# Mutational analysis of a minibinder against Salmonella phage protein gp14

The starting design was an 84-residue minibinder that laid two helices against the Salmonella phage protein gp14. All structures and effects described here are computational predictions, not measurements, and real binding may differ.

Target sequence: MITFTPTRNIDLIEMVGNHPDIIAGSNNGDGYDYKPECRYFEVNVHGQFGGIVYYNEIQPMTFDCHAMYLPEIRGFSKEIGLAFWRYILTNTTVQCVTSFAARKFADGQMYCAMIGLKRVGTIKKYFKGVDDVTFYAATREELTELLNNGR

Starting binder sequence: SNDDTKGLSPEEKEELHKENMIMLKKFIKEYNKKAKELAAIEKEYAASGGKDRKAVKVKLDNAERYLKHLGEALMQSIKIVASR

In silico complex, binder last:
């Protein structure tokens, strides 16, 4: 059973986001600071805390989504992502989700593919004028189709 | 088959294909890396005993699940390239 619990526990969020494995990977070498514009969720996988998923509503009904998973639940990362899509489709009016991953890291890009996002483009030098970033997106309809077929 | 290439010029289609090939090569490399990590965990499990065996089994199952899903992402990339 995978559950999502809304949280404003800044200490927990920053502890996860500053975990060495998260800094080295999804956070592209940077420490993570809590962002008040984001909605954060504690992820629990079969009774085990697995990390944080979060989104920012960057435009009305458009959620920019990200995840910070502890390594011990990585094997469930696809299931967590699909469960989160189901959660936000059910509990919000979202019409479009986006995410991104540094072009140099295959694992983040493979994860976006696992959870049904489509690559929409690469923006050069997006991270601090140095690293390219690949952007991903899906519509509510595309996610609904994925969830109906992917189970 | 996907219609994402509809309306692209021949030059734009070729550039998209080159990007898809670059992505595929990176995905192959990452898959192989994680397969090697799984093999190391398999050796750890074979050598494990007592109370350590249960913890290593959880680690092994986690790595096997992850590699399976990486393989699915890799297969998607292969299909995109092949459908050029």
């Amino acid at each position: 059973m995978i559950t999502f619990t809304p949280t404003r526990n800044i200490d927990l969020i920053e502890m996860v986001g500053n975990h060495p494995d998260i800094i080295a990977g999804s956070n592209n070498g940077d420490g993570y600071d809590y962002k008040p514009e984001c909605r954060y969720f504690e992820v629990n996988v079969h009774g085990q805390f697995g990390g944080i998923v979060y989104y920012n509503e960057i435009q009305p009904m458009t959620f920019d989504c990200h995840a910070m998973y502890l390594p011990e639940i990585r094997g469930f990362s696809k299931e967590i992502g699909l469960a989160f899509w189901r959660y936000i489709l059910t509990n919000t009016t979202v019409q479009c989700v986006t995410s991104f991953a540094a072009r140099k890291f295959a694992d983040g890009q493979m994860y976006c593919a696992m959870i049904g996002l489509k690559r929409v483009g690469t923006i050069k030098k997006y991270f601090k004028g140095v690293d390219d970033v690949t952007f991903y997106a899906a519509t509510r309809e595309e996610l609904t189709e994925l969830l109906n077929n992917g189970r | 088959s996907n219609d994402d290439t509809k309306g692209l010029s021949p030059e734009e289609k070729e550039e998209l294909h080159k990007e898809n090939m670059i992505m595929l090569k990176k995905f192959i490399k990452e898959y192989n890396k994680k397969a090697k990590e799984l093999a190391a965990i398999e050796k750890e499990y074979a050598a494990s005993g007592g109370k350590d065996r249960k913890a290593v089994k959880v680690k092994l199952d986690n790595a096997e699940r992850y590699l399976k899903h990486l393989g699915e992402a890799l297969m998607q990339s292969i299909k995109i390239v092949a459908s050029r």

On binder helix 1, Glu19, Asn20, Met23 and Lys26 engaged the target's Arg103 and Arg119, while Phe27 and Glu30 lay against the target helix bearing Ala106 and Met110. Binder helix 2 ran from Asn62, which hydrogen-bonded to the target backbone at Pro71, Arg74 and Gly75, to Gln76, which did so at Ala113. Between them, Leu70 covered target Met110 and Met114, and Glu72 paired with target Lys78. Each step was applied to, and compared with, the best design so far, termed the parent sequence.

## 1. F27Q

F27Q was predicted to destabilize the complex severely. Binder Phe27 had rested against target Ala106, Gln109 and Met110, and with glutamine the binder could not be placed reliably. A polar amide was probably a poor substitute for an aromatic ring on this largely nonpolar patch.

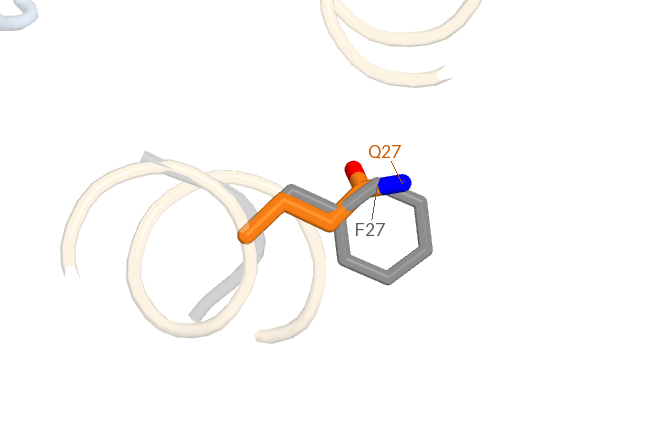
F27Q with the old binder laid onto the new pose, the old side chain gray and the new orange; target residues, blue in close-ups, are too distant to appear. In every panel, a dashed line is a polar contact in that particular model; the text follows the consensus of the predictions, so the two can differ.

## 2. R65T+Q76I

Predicted binding was greatly reduced by R65T+Q76I. On binder helix 2, Arg65 had contacted target Gly75 and Phe76 and formed a salt bridge with Glu79, while Gln76 had bonded to the target backbone at Ala113. The shorter, β-branched replacements may have lost these contacts or weakened the helix, but the modelled arrangement was too uncertain to tell.

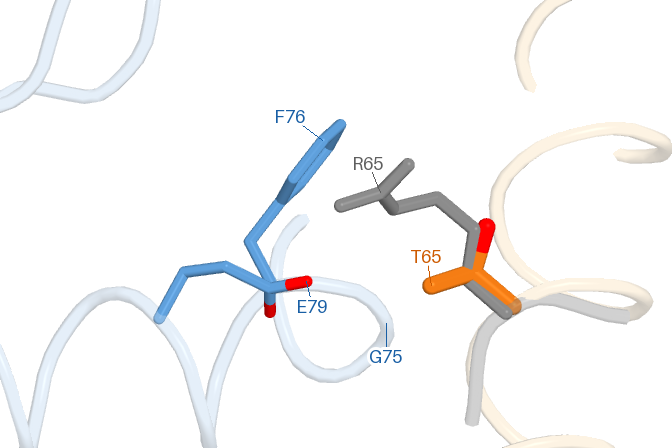
R65T with target Gly75, Phe76 and Glu79.

## 3. E19Q

E19Q was computed to be strongly unfavorable. Binder Glu19 had formed salt bridges with target Arg103 and Arg119, and its neutral counterpart yielded no dependable binding mode. Because glutamine preserves size, the result suggested that the negative charge mattered in the starting design.

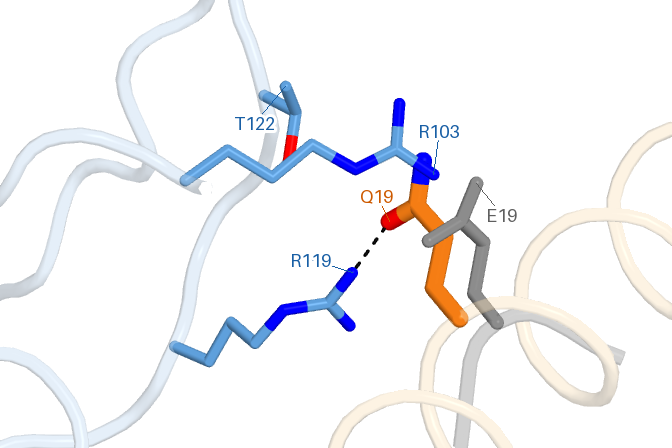
E19Q with target Arg103, Arg119 and Thr122.

## 4. L16R+L70Y

L16R+L70Y gave a much poorer predicted binder, with an uncertain position on the target. Binder Leu16 had only grazed target Arg119, whereas Leu70 had sat against target Met110 and Met114. Tyrosine may have crowded the methionines, and arginine may have introduced charge repulsion; the two effects could not be separated.

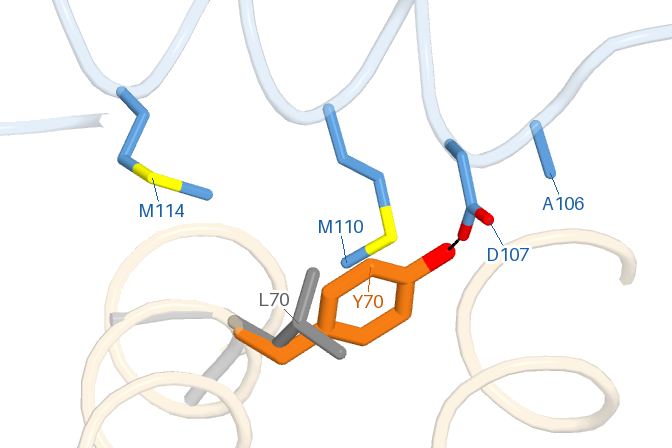
L70Y with target Ala106, Asp107, Met110 and Met114.

## 5. E19Y+Q76Y

With E19Y+Q76Y, predicted binding fell sharply, and no trustworthy complex emerged. Binder Glu19 had paired with target Arg103 and Arg119, and Gln76 with the target backbone at Ala113. Tyrosine cannot form those salt bridges, and its bulk may have been awkward at either site.

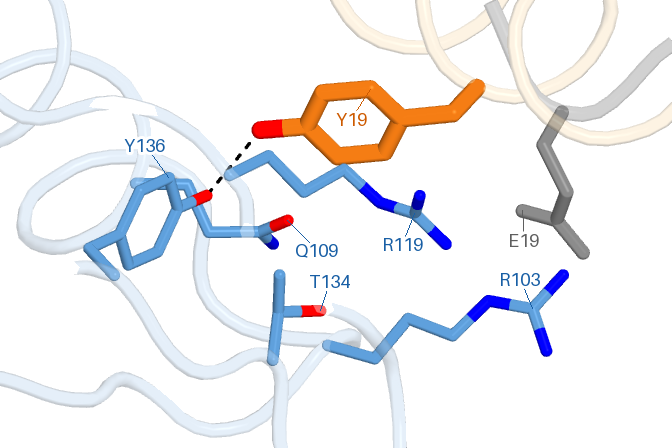
E19Y with target Arg103, Gln109, Arg119, Thr134 and Tyr136.

## 6. N2Y

N2Y was computed to be unfavorable, so the starting design remained the parent sequence. Neither residue at this binder loop position touched the target consistently. Elsewhere, binder Asp4 gained a salt bridge with target Lys118, and binder His69 a hydrogen bond to the backbone of target Gly75. These contacts did not explain the decline.

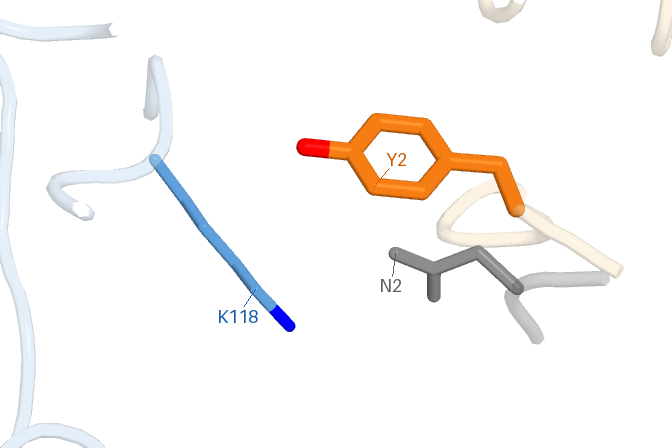
N2Y with target Lys118.

## 7. E30T+H69N

E30T+H69N was predicted to stabilize the complex, and both mutations were carried forward. Binder Glu30 had touched target Ala106 and Met110 but lay near the similarly charged Asp107; threonine kept the Met110 contact without the charge. Binder Asn69 met target Lys78 and Met114 as histidine had, and binder Met23 gained contact with target Gln109. Relief of repulsion was a plausible cause, although neither mutation was tested alone.

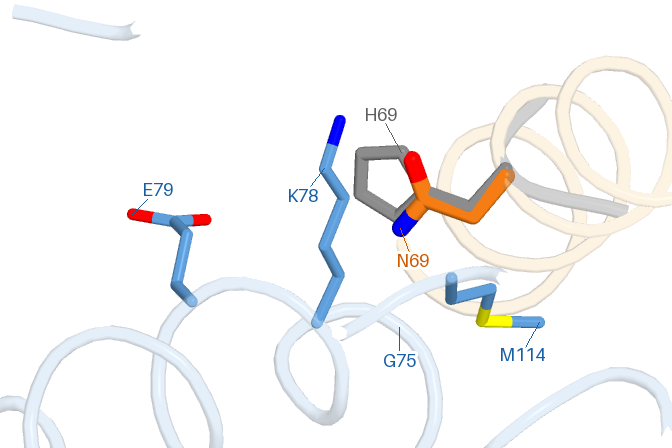
H69N with target Gly75, Lys78, Glu79 and Met114.

## 8. I22E+M23S

Predicted binding was essentially unchanged by I22E+M23S, which was not retained. On binder helix 1, Glu22 turned a marginal contact with target Arg103 into a salt bridge, and Ser23 exchanged packing against target Gln109 for a hydrogen bond to Arg119. The new polar contacts may only have offset the lost packing and the cost of shedding water.

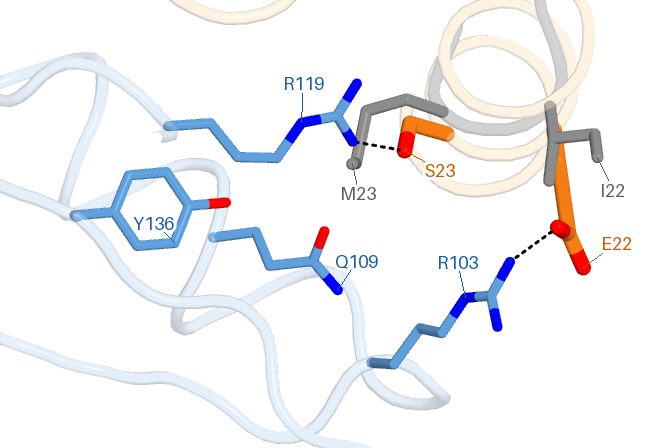
I22E and M23S with target Arg103, Gln109, Arg119 and Tyr136.

## 9. A73V+S83A

A73V+S83A was a slightly better predicted binder and became the parent sequence. Binder Ala73 had reached only target Met110, whereas valine also reached Ala113 and Met114. Binder position 83 made no lasting contact in either form, so fuller nonpolar packing by Val73 was the likelier, though unproven, explanation. Binder Leu70 lost contact with target Met114, and Gln76 its hold on target Ala113, perhaps limiting the gain.

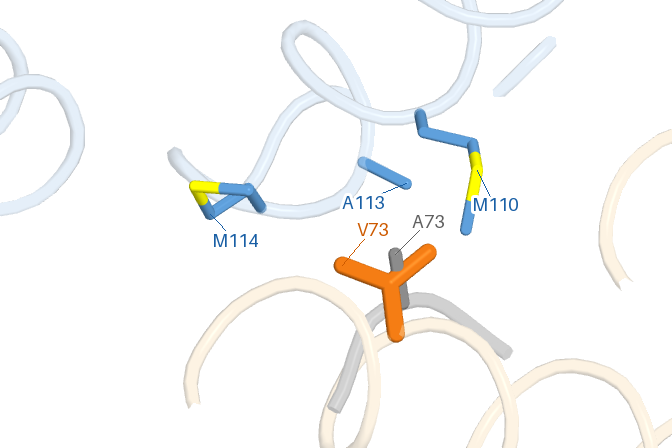
A73V with target Met110, Ala113 and Met114.

## 10. R65Y+N69Y

R65Y+N69Y was predicted to destabilize the complex greatly. In the parent sequence, Arg65 lay against target Gly75 and Phe76, and Asn69 against target Lys78 and Met114. The variant had no credible placement, possibly because two aromatic rings one helical turn apart could not fit against this target helix.

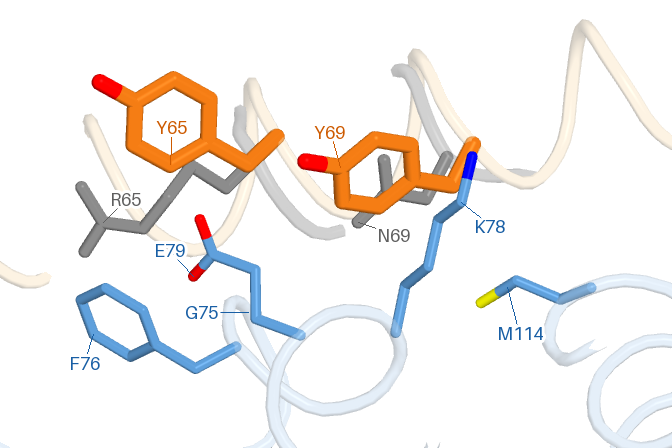
R65Y and N69Y with target Gly75, Phe76, Lys78, Glu79 and Met114.

## 11. N69H+Q76K

N69H+Q76K reduced predicted binding. The restored binder His69 still met target Lys78 and Met114, while Lys76 lacked even glutamine's faint contact with target Ala113. Binder Asn62 traded backbone hydrogen bonds at target Pro71 and Gly75 for bonding at target Glu72, and binder Tyr66 moved from target Arg74 to Met114. Helix 2 thus appeared to sit differently, which either mutation could have caused.

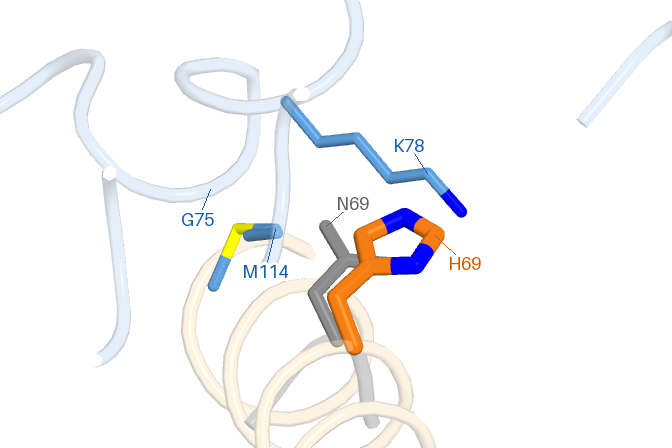
N69H with target Gly75, Lys78 and Met114.

## 12. M23H+N69L

The computed effect of M23H+N69L was strongly unfavorable. Binder His23 kept the contact that methionine by then made with target Arg119 and added a hydrogen bond to Gln109, while binder Leu69 retained asparagine's partners. However, binder Glu19 exchanged its salt bridge with target Arg103 for a hydrogen bond to Thr122, and Val73 lost target Ala113. These modest changes did not readily account for so large a decline.

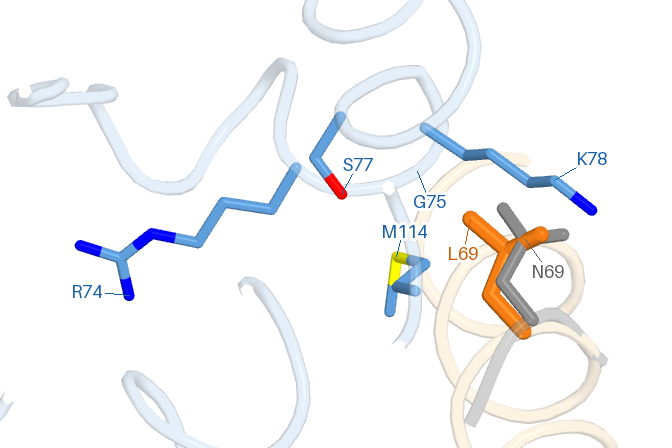
N69L with target Arg74, Gly75, Ser77, Lys78 and Met114.

## 13. V73K

V73K produced a far poorer predicted binder that could not be positioned with confidence. Binder Val73 had nestled among target Met110, Ala113 and Met114. Burying a long, charged side chain in that nonpolar patch was probably too costly.

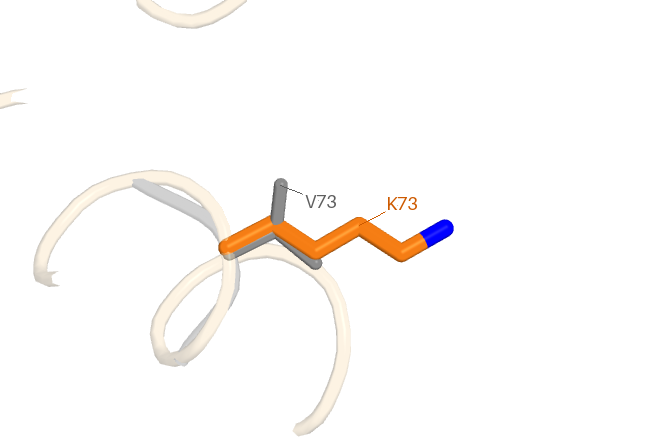
V73K with the old binder laid onto the new pose and no target residue near enough to draw.

## 14. V73A+Q76K

Predicted binding was reduced with V73A+Q76K. Binder Ala73 touched only target Met110, giving up Ala113 and Met114. Binder Lys76 hydrogen-bonded to the backbone of target Ala113, which glutamine had merely brushed, and Leu70 regained target Met114. The result was consistent with a preference for valine over alanine, but Q76K, also present in step 11, may have contributed.

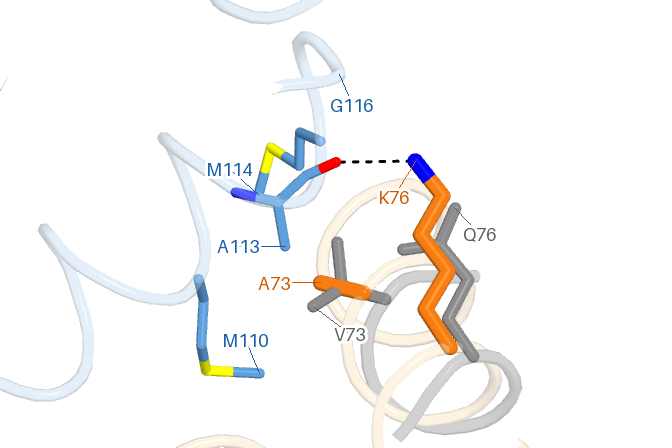
V73A and Q76K with target Met110, Ala113, Met114 and Gly116.

## 15. K34Y

K34Y improved predicted binding and entered the parent sequence. On binder helix 1, Lys34 had scarcely reached target Asp107; tyrosine lay against both target Arg74 and Asp107 and hydrogen-bonded to the latter. Asp107 also gained packing from binder Thr30 and a salt bridge with binder Lys33. The rigid ring and its hydroxyl probably suited this charged surface by combining broad contact with a directed polar bond.

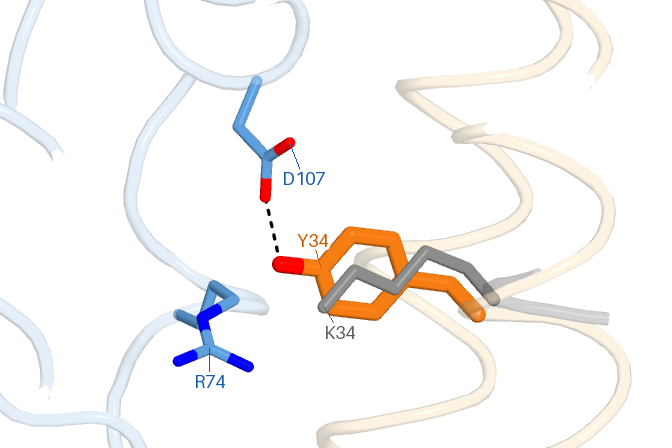
K34Y with target Arg74 and Asp107.

## 16. E19A+V73I

E19A+V73I was computed to be roughly neutral and was not kept. Binder Ala19 lost the salt bridge with target Arg103, and Asn20 its hydrogen bond to target Arg119, while Ile73 covered the same target residues as valine. Among other adjustments, binder Glu37 paired with target Arg74. In contrast to step 3, loss of the charge at position 19 was tolerated, perhaps because the interface had broadened or because isoleucine and the new contacts compensated.

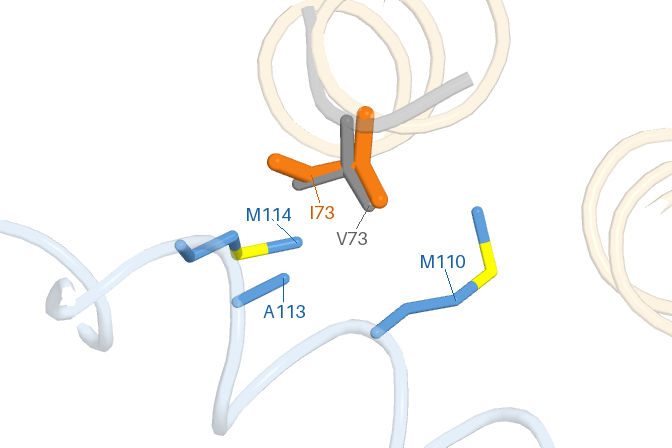
V73I with target Met110, Ala113 and Met114.

## 17. F27M+R65L

F27M+R65L left predicted binding about the same, and the parent sequence stood. Binder Met27 kept target Met110 but lost Ala106 and Gln109, and binder Leu65 kept target Gly75 but lost Phe76. Binder Met23 picked up target Ala106, while Thr30 and Lys33 released target Asp107. Unlike glutamine in step 1, methionine may have preserved enough nonpolar character, although the surrounding sequence also differed.

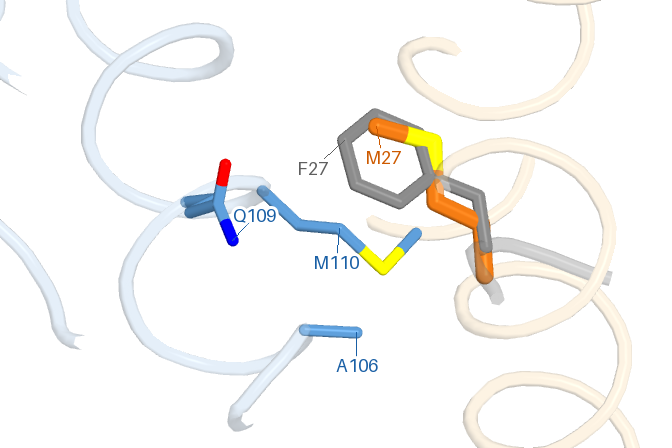
F27M with target Ala106, Gln109 and Met110.

## Final design and target preferences

The best design, obtained in step 15, carried E30T+K34Y+H69N+A73V+S83A and was a far better predicted binder than the start, with a confidently modelled interface.

Final binder sequence: SNDDTKGLSPEEKEELHKENMIMLKKFIKTYNKYAKELAAIEKEYAASGGKDRKAVKVKLDNAERYLKNLGEVLMQSIKIVAAR

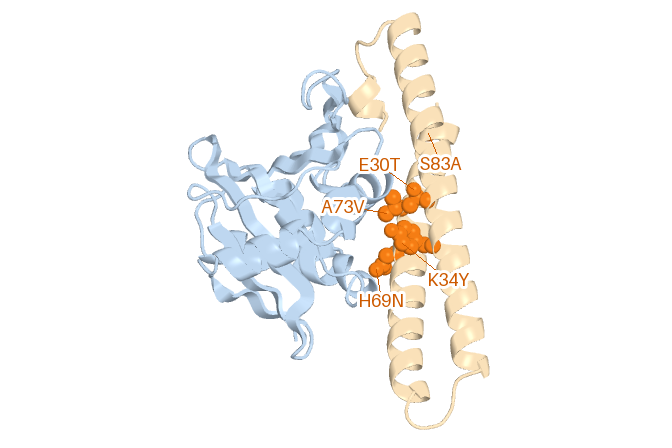
The final complex, with the target pale blue, the binder pale orange and side chains differing from the start as orange spheres.

The predictions favored a nonpolar core from binder positions 27, 70 and 73 over target Met110 and its neighbors. Phe27, Leu70 and Val73 served there, and Met27 and Ile73 were each tolerated alongside another mutation. Near target Asp107, the preferred binder had tyrosine at 34 and threonine rather than glutamate at 30, the threonine introduced together with a small, polar Asn69.

Around this core, binder Glu19 and Glu72 paired with target Arg103 and Lys78, while binder Asn20 and Asn62 supplied hydrogen bonds. Binder Glu19 and Arg65 appeared sensitive early on, but each was replaced without clear cost in a later double mutant. The predictions argued most directly against glutamine at 27 and lysine at 73, and, less certainly because other mutations accompanied them, against tyrosine at 65 or 70, bulkier residues at 69 and replacement of Gln76.